Nanobody substitutions against an Alkalicoccus VanZ family protein

Target, a VanZ family protein from Alkalicoccus (possibly one domain of it): MKTIVTSWALVLAWMGLIFYFSHQPGDRSGEMSSGVLQALTALLPFEPSETFHFLLRKSAHFTVYAVLGILLLRALKLHASGKKAVAWALLISCLYAVSDEYHQTFIPGRSGEVGDVLIDTVGAGSGILVYIGVRRLLKRQN

Starting nanobody: EVQLVESGGGLVQAGGSLRLSCVASGITLEGLQHAWYRQPPGNERDWVATIGDVLKNYADSVKGRFTVSRDNAKNTLYLQMNSLEPEDTATYYCWDGDYGIWGQGTLVTVSS

This is the structural model for those sequences.
């Protein structure tokens, strides 16, 4: 009972966070991204290249959906077999990414990016694989 | 250094057309989100149009009259403005969503 509630609460909270940032108007979203990027690059001993800048911004998409994939898998394993839970976690992550980009077409200053759905889905899949690997290692220690 | 430089503004009669250009240096425009904004005299800056990797979005006031596009080979963002009205008079700015950087602006004046 408590584990089911906490697992789904984390999924919903994370989805809500993703929605909050996607709901911001284009210029405000750009200001928030620029501020975060400036803070991170201030820790570097060098001037970042254009490629590094691009990768840093896309890694946020990857990482956020990696976390979502892990949270979804943990919640879905309470209801379905391991293989089915993985399949649903990835499918729901992909569908959420599609809905998120579609939502952005209604936000002033934003247009949605189809390429981001691919990055998000790969991120979710990567997160799921890492989680499974860590869980297998912990089982062997027992 | 990342810079966005707009050009193509000028004086045009109502019903006329103009094409604005925004040449980027220090960044690559391909596959990224970029936009046009405008600031009418004495007013706040308003969103006009956004182009992402594939999708485009427009303000209601310009739908059907303005078209945003990008030429990746020239690293240039365009705004084709047709059926211009006096209320389209503004300074038009190019904006980059990744770096949060604005161009210097190009003035468009539409006379009646």
């Amino acid at each position: 009972m408590k584990t089911i509630v906490t697992s789904w609460a984390l999924v919903l909270a994370w989805m809500g966070l993703i929605f909050y940032f996607s709901h911001q108007p284009g210029d405000r979203s750009g200001e928030m991204s620029s501020g975060v990027l400036q803070a991170l690059t201030a820790l570097l001993p060098f001037e970042p290249s254009e490629t590094f800048h691009f990768l840093l911004r896309k890694s946020a998409h990857f990482t956020v959906y990696a976390v979502l994939g892990i949270l979804l898998l943990r919640a879905l394993k309470l209801h379905a077999s391991g293989k089915k839970a993985v399949a649903w976690a990835l499918l729901i992550s992909c569908l959420y990414a599609v809905s998120d980009e579609y939502h952005q077409t209604f936000i002033p200053g934003r247009s949605g990016e189809v390429g981001d759905v691919l990055i998000d889905t790969v991120g979710a899949g990567s997160g799921i694989l890492v989680y499974i690997g860590v869980r297998r290692l912990l089982k062997r220690q027992n | 250094e990342v810079q966005l430089v707009e050009s193509g503004g000028g004086l045009v009669q109502a019903g006329g057309s103009l094409r604005l250009s925004c040449v980027a240096s220090g960044i690559t425009l391909e596959g990224l989100q970029h936009a046009w904004y405008r600031q009418p005299p004495g007013n706040e800056r308003d969103w006009v149009a956004t182009i992402g990797d594939v999708l485009k979005n427009y303000a209601d006031s310009v739908k059907g009259r303005f078209t945003v596009s990008r030429d990746n080979a020239k690293n240039t963002l365009y705004l084709q403005m047709n059926s211009l009205e006096p209320e389209d008079t503004a300074t038009y700015y190019c904006w980059d969503g990744d770096y949060g950087i604005w161009g210097q602006g190009t003035l468009v004046t539409v006379s009646s």

The site comprised the target's 108–113 loop and helical stretches around D27, E50, F54, R57 and T105. The starting binder met the loop mainly with CDR2 and Q33, and the helices with CDR1, CDR3 and framework residue Y37. Numbering is sequential along each chain, with no antibody scheme. All structures and binding outcomes here were computed, and none was measured. Each mutant was built on and compared with the incumbent, the best design up to that point.

Introducing D to I at position 98, in CDR3, gave no shift in predicted binding. The aspartate had formed a salt bridge with target R57, whereas isoleucine only rested against it. That charge pair was apparently dispensable in this setting, and the starting design remained the incumbent.

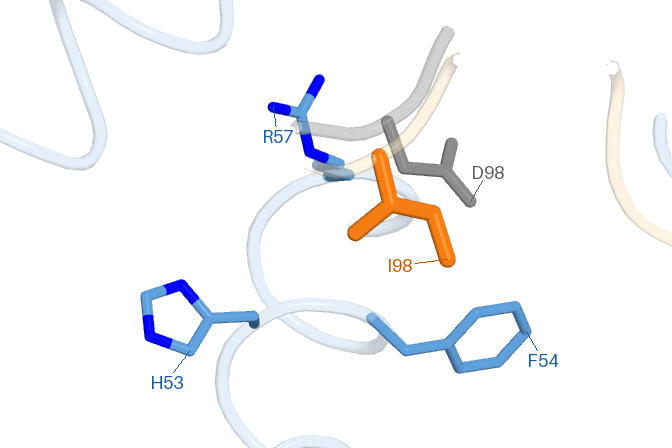
D to I at position 98 near target H53, F54 and R57, with the old side chain gray, the new one orange and target residues blue. Only one of the repeated predictions is pictured each time, with dashes for its possible hydrogen bonds; the text goes by what most predictions agree on, which may be fewer bonds.

Checked in silico, T to E at position 50, in CDR2, looked like a downgrade. The threonine had hydrogen-bonded to the backbone of target G109 and lain against G109, R110 and S111. The mutant could not be placed reliably and was dropped. This close fit against the loop may have left little room for a longer side chain.

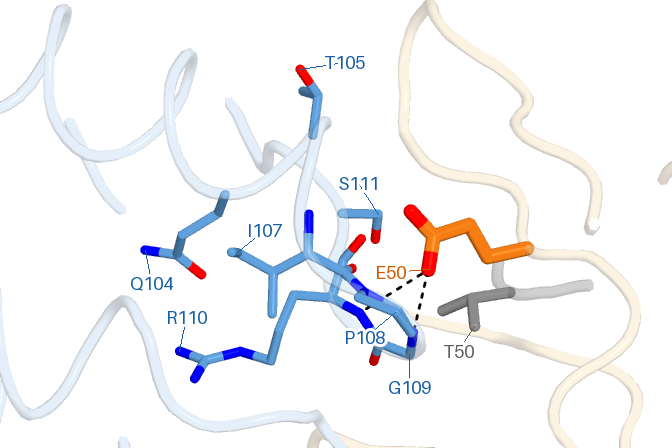
T to E at position 50, with target T105 and the I107–S111 stretch.

L to K at position 32, in CDR1, was predicted to bind the target more strongly than the incumbent. Lysine kept the leucine's contact with target F54 and added a salt bridge to target E50, plausibly because its long aliphatic stem ends in a positive charge. Binder W102 also gained contact with target D27, while binder W95 left target G30. This mutant became the incumbent.

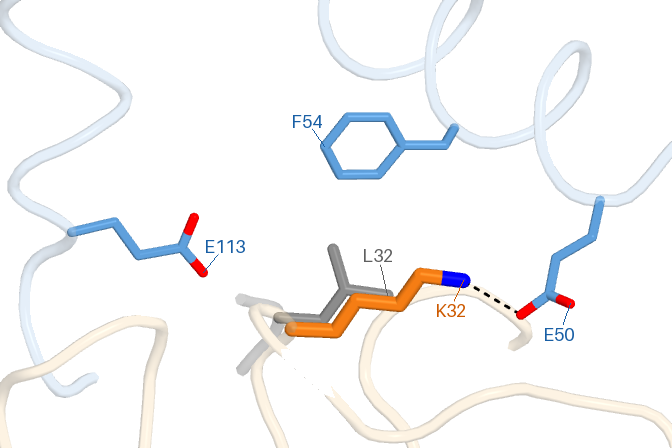
L to K at position 32, with target E50, F54 and E113.

With I to D at position 51 and D to E at position 53 in place, predicted binding was far worse. In CDR2, I51 had only grazed target S111, while D53 had hydrogen-bonded to the backbone of target V114 and G115. No dependable pose emerged. Extra negative charge near target E113, or disturbed CDR2 packing, could have been responsible, and neither substitution was kept.

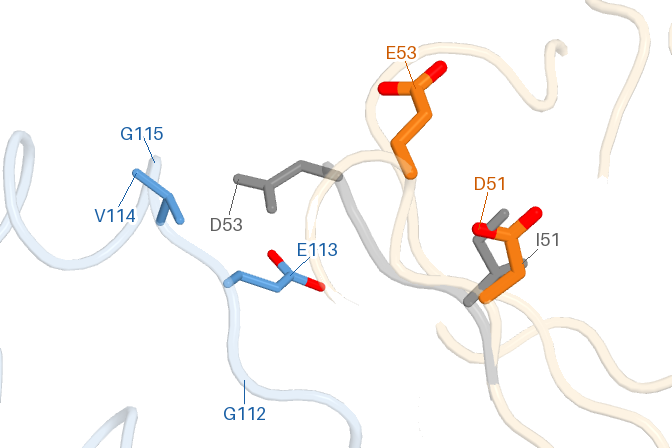
I to D at position 51 and D to E at position 53, laid onto the earlier design's pose, with target G112, E113, V114 and G115.

Introducing G to N at position 100, in CDR3, improved predicted binding. Glycine had hardly reached target S34, but asparagine settled against target G30 and E31. A small polar side chain seemed to fill unused space along that helix. Although binder Q33 lost a hydrogen bond to target S111, the mutant became the incumbent.

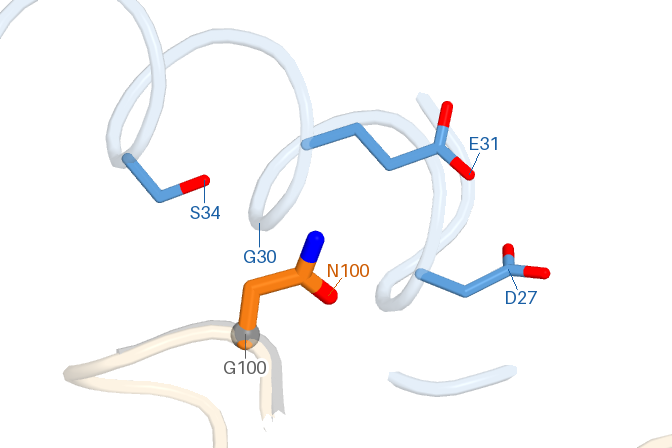
G to N at position 100, with target D27, G30, E31 and S34.

Modelled together, Q to K at position 33, D to S at position 53 and L to A at position 55 looked like a downgrade. The CDR1 glutamine had only brushed the target loop, and lysine put a positive charge near target R110. Serine bonded to target E113 but gave up the aspartate's bonds to the V114 and G115 backbone. Alanine lost the leucine's packing on target G112 and V114. Any of these could have contributed, and the incumbent stayed.

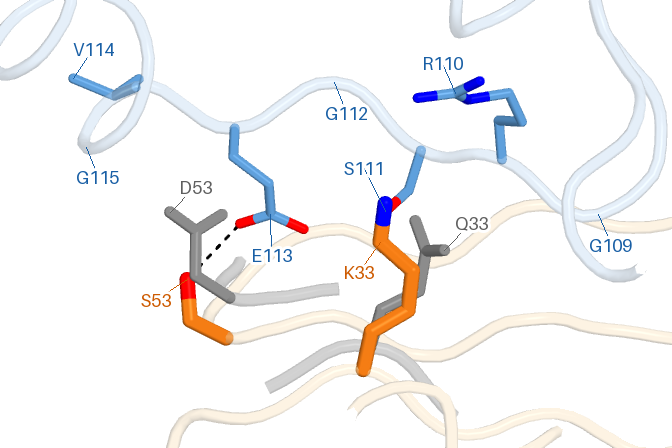
Q to K at position 33 and D to S at position 53, with target residues G109 through G115.

G to F at position 52, L to R at position 55 and Y to Q at position 99 together made the binder far weaker in the prediction. Previously, the G52 backbone had bonded to target S111, L55 had lain on target G112 and V114, and Y99 had rested on target H53. The mutant had no trustworthy pose and was discarded. Crowding by the new CDR2 side chains and loss of the CDR3 ring were both possible causes.

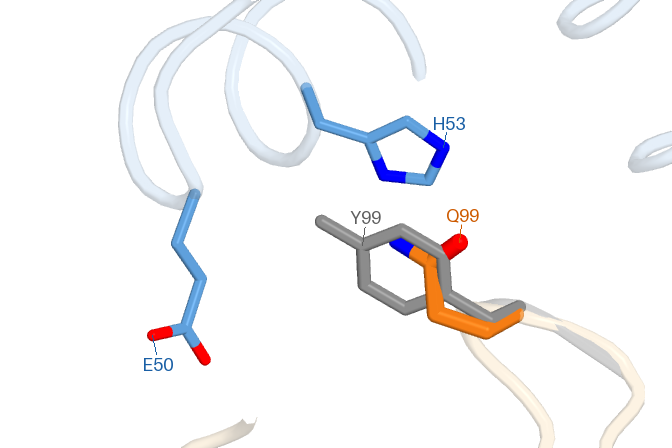
Y to Q at position 99, laid onto the earlier design's pose, with target E50 and H53.

With K to N at position 32 in place, the target was predicted to be engaged about as well as by the incumbent. The salt bridge to target E50 vanished, as did binder T28's bonds to it, and asparagine only skimmed target F54 and E113. New contacts may have compensated: binder Q33 bonded to the target S111 backbone, L55 reached target T105 and D98 bonded to target H53. Lysine was retained, though its charge appeared not to be essential.

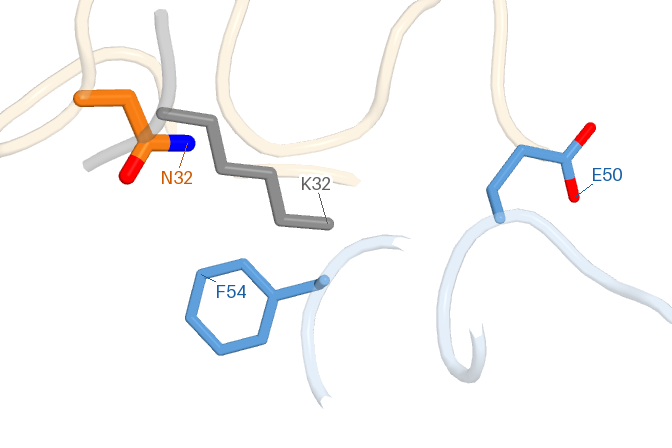
K to N at position 32, with target E50 and F54.

Introducing L to I at position 55 left predicted binding about the same. Isoleucine kept the contacts with target G112 and V114 and added S111, and binder Q33 regained a hydrogen bond to that serine. The surface seemed indifferent to which isomer covered it, and leucine stayed.

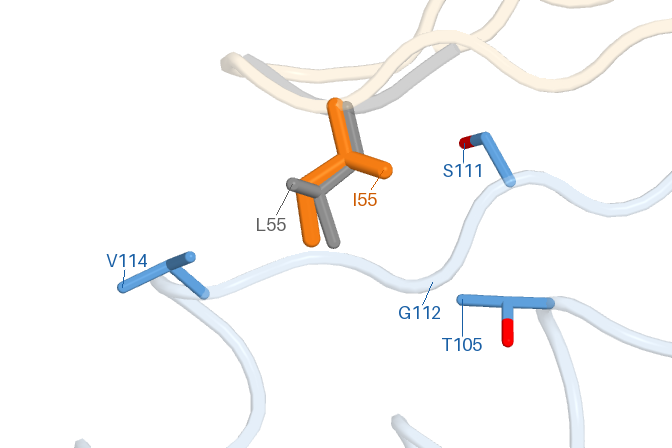
L to I at position 55, with target T105, S111, G112 and V114.

Checked in silico, K to N at position 32 with L to G at position 55 and K to P at position 56 looked like an upgrade. N32 again gave up the salt bridge, and neither G55 nor P56 held a steady target contact. However, binder Q33 bonded to target S111 and its backbone, and binder V54 reached target T105. Because N32 alone had been neutral, the CDR2 pair probably mattered, perhaps by reshaping the turn through glycine's freedom and proline's rigidity. All three substitutions were carried forward.

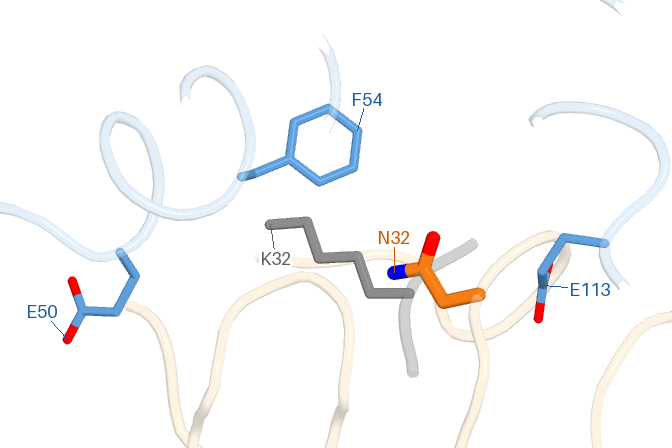
K to N at position 32, with target E50, F54 and E113.

H to T at position 34 with V to F at position 54 was predicted to bind more strongly than the incumbent. Position 34, in CDR1, had no steady target contact before or after. In CDR2, phenylalanine kept the valine's contacts with target T105 and G112, including the backbone pairing with G112, and extended to target E101, Y102 and E113. Binder Q33 also came to lie along target R110 and bond to it. The ring's wider coverage was an attractive explanation, but it was not tested apart from T34. Both entered the incumbent.

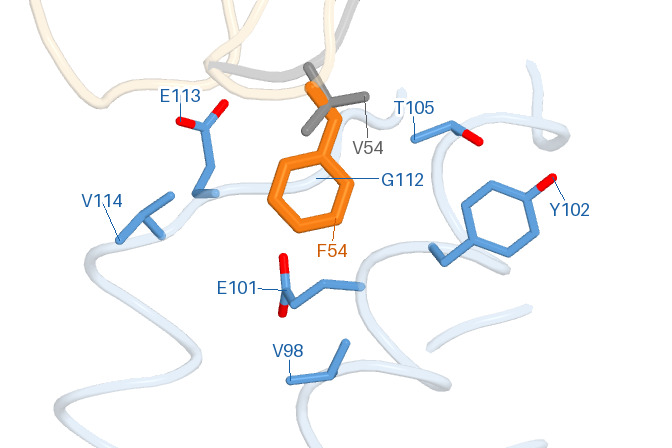
V to F at position 54, with target V98, E101, Y102, T105, G112, E113 and V114.

With T to W at position 50 and Y to R at position 99 in place, modelled binding was far worse. Tryptophan covered more of the target loop and traded the threonine's backbone partner, G109, for R110. Meanwhile binder Q33 lost its packing on target R110, and binder F54 left target E101 and Y102, suggesting that the bulk displaced its neighbours. Arginine kept the tyrosine's contacts with target E50 and F54 but lost T51. The effects could not be separated, and neither substitution was kept.

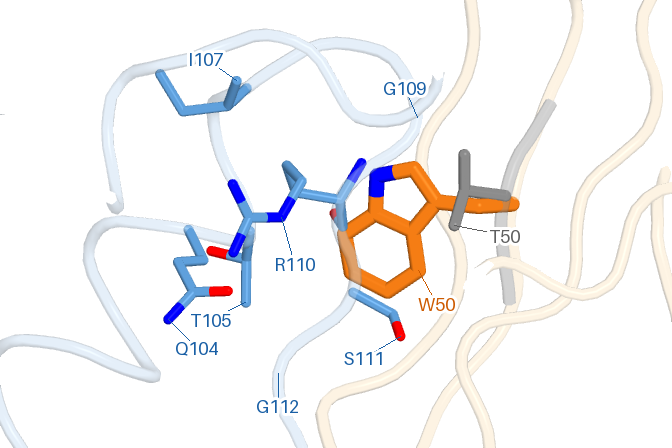
T to W at position 50, with target T105, I107 and G109 through G112.

Introducing Q to L at position 33, D to V at position 53 and G to L at position 97 brought a large decline in predicted binding. L33 touched the target loop without the glutamine's hydrogen bonds to R110 and S111. V53 kept its backbone pairing with target G112 but lost the bonds to E113 and V114. In CDR3, L97 reached target S29, R57 and R110, where glycine had made little contact. The added packing apparently failed to offset the lost polar contacts, and the incumbent stayed.

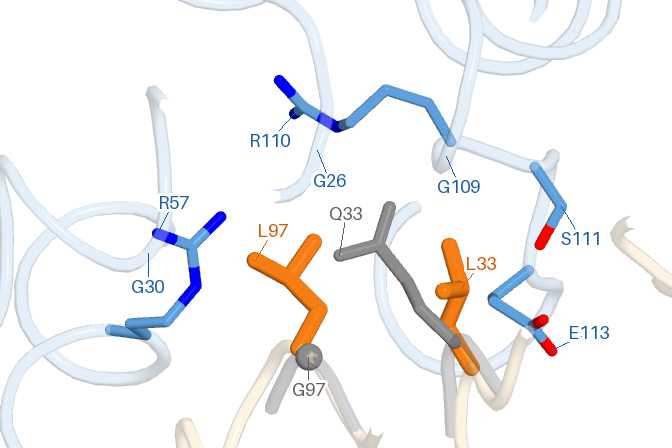
Q to L at position 33 and G to L at position 97, with target R57, G109, R110, S111 and E113.

Modelled alone, Q to L at position 33 looked like a large downgrade. Leucine lay against target G109, R110 and S111 and bonded through its backbone to E113, but the glutamine's bonds were gone, as was binder T50's bond to target G109. This suggested that the loop needed an amide partner here, and that L33 could account for much of the previous mutant's decline. Glutamine was retained.

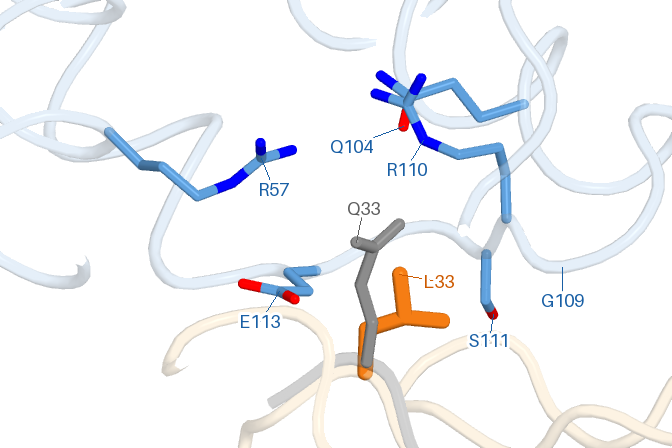
Q to L at position 33, with target R57, Q104, G109, R110, S111 and E113.

F to V at position 54 with N to R at position 57, both in CDR2, left the binder far weaker than the incumbent in the prediction. Valine lost target E101, Y102 and E113 and the backbone pairing with G112. Arginine kept the asparagine's bond to the target T105 backbone and added packing on T105 and F106. Binder Q33 and D53 also lost bonds to the target loop. The result was consistent with a role for the ring, although arginine may have contributed, and the mutant was dropped.

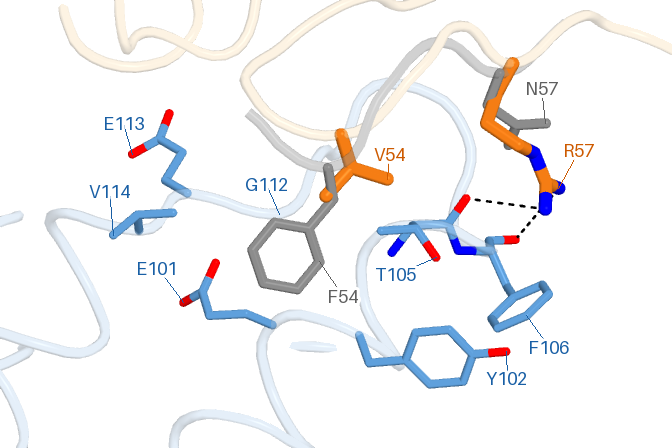
F to V at position 54 and N to R at position 57, with target E101, Y102, T105, F106 and G112 through V114.

The best design overall carried N32, T34, F54, G55, P56 and N100. It was predicted to bind far better than the start, with a confidently modelled interface.

Final nanobody: EVQLVESGGGLVQAGGSLRLSCVASGITLEGNQTAWYRQPPGNERDWVATIGDFGPNYADSVKGRFTVSRDNAKNTLYLQMNSLEPEDTATYYCWDGDYNIWGQGTLVTVSS

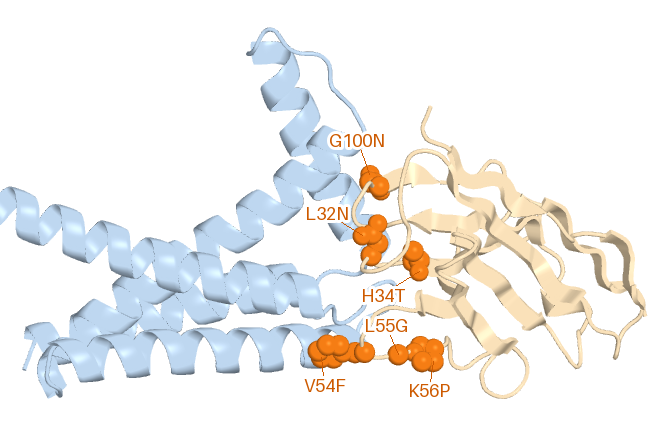
The whole final complex, with the target pale blue, the binder pale orange and side chains that differ from the start as orange spheres.

The predictions favored a binder that hydrogen-bonded closely along the target's 108–113 loop. Binder position 33 had the clearest preference, a glutamine reaching target R110 and S111. Compact T50 met target G109, while D53 and N57 bonded to the backbone at target V114 and T105. An aromatic ring at binder position 54 covered target E101, Y102 and T105, followed by a glycine–proline pair, though these were favored only in combinations.

On the helices, the predictions favored a small amide at binder position 100, against target G30 and S34. Binder Y99 lay on target E50, T51 and F54, and the untested aromatics Y37, W95 and W102 met target D27, with W47 on P108 and G109. Salt bridges from binder positions 32 and 98 appeared optional where tested. The substitutions to avoid were leucine at 33 and glutamate at 50 and, less certainly, lysine at 33, bulk at 50 or 52, aspartate at 51, and replacement of D53, F54, N57 or Y99. Extra packing did not help in mutants that also lost hydrogen bonds to the loop.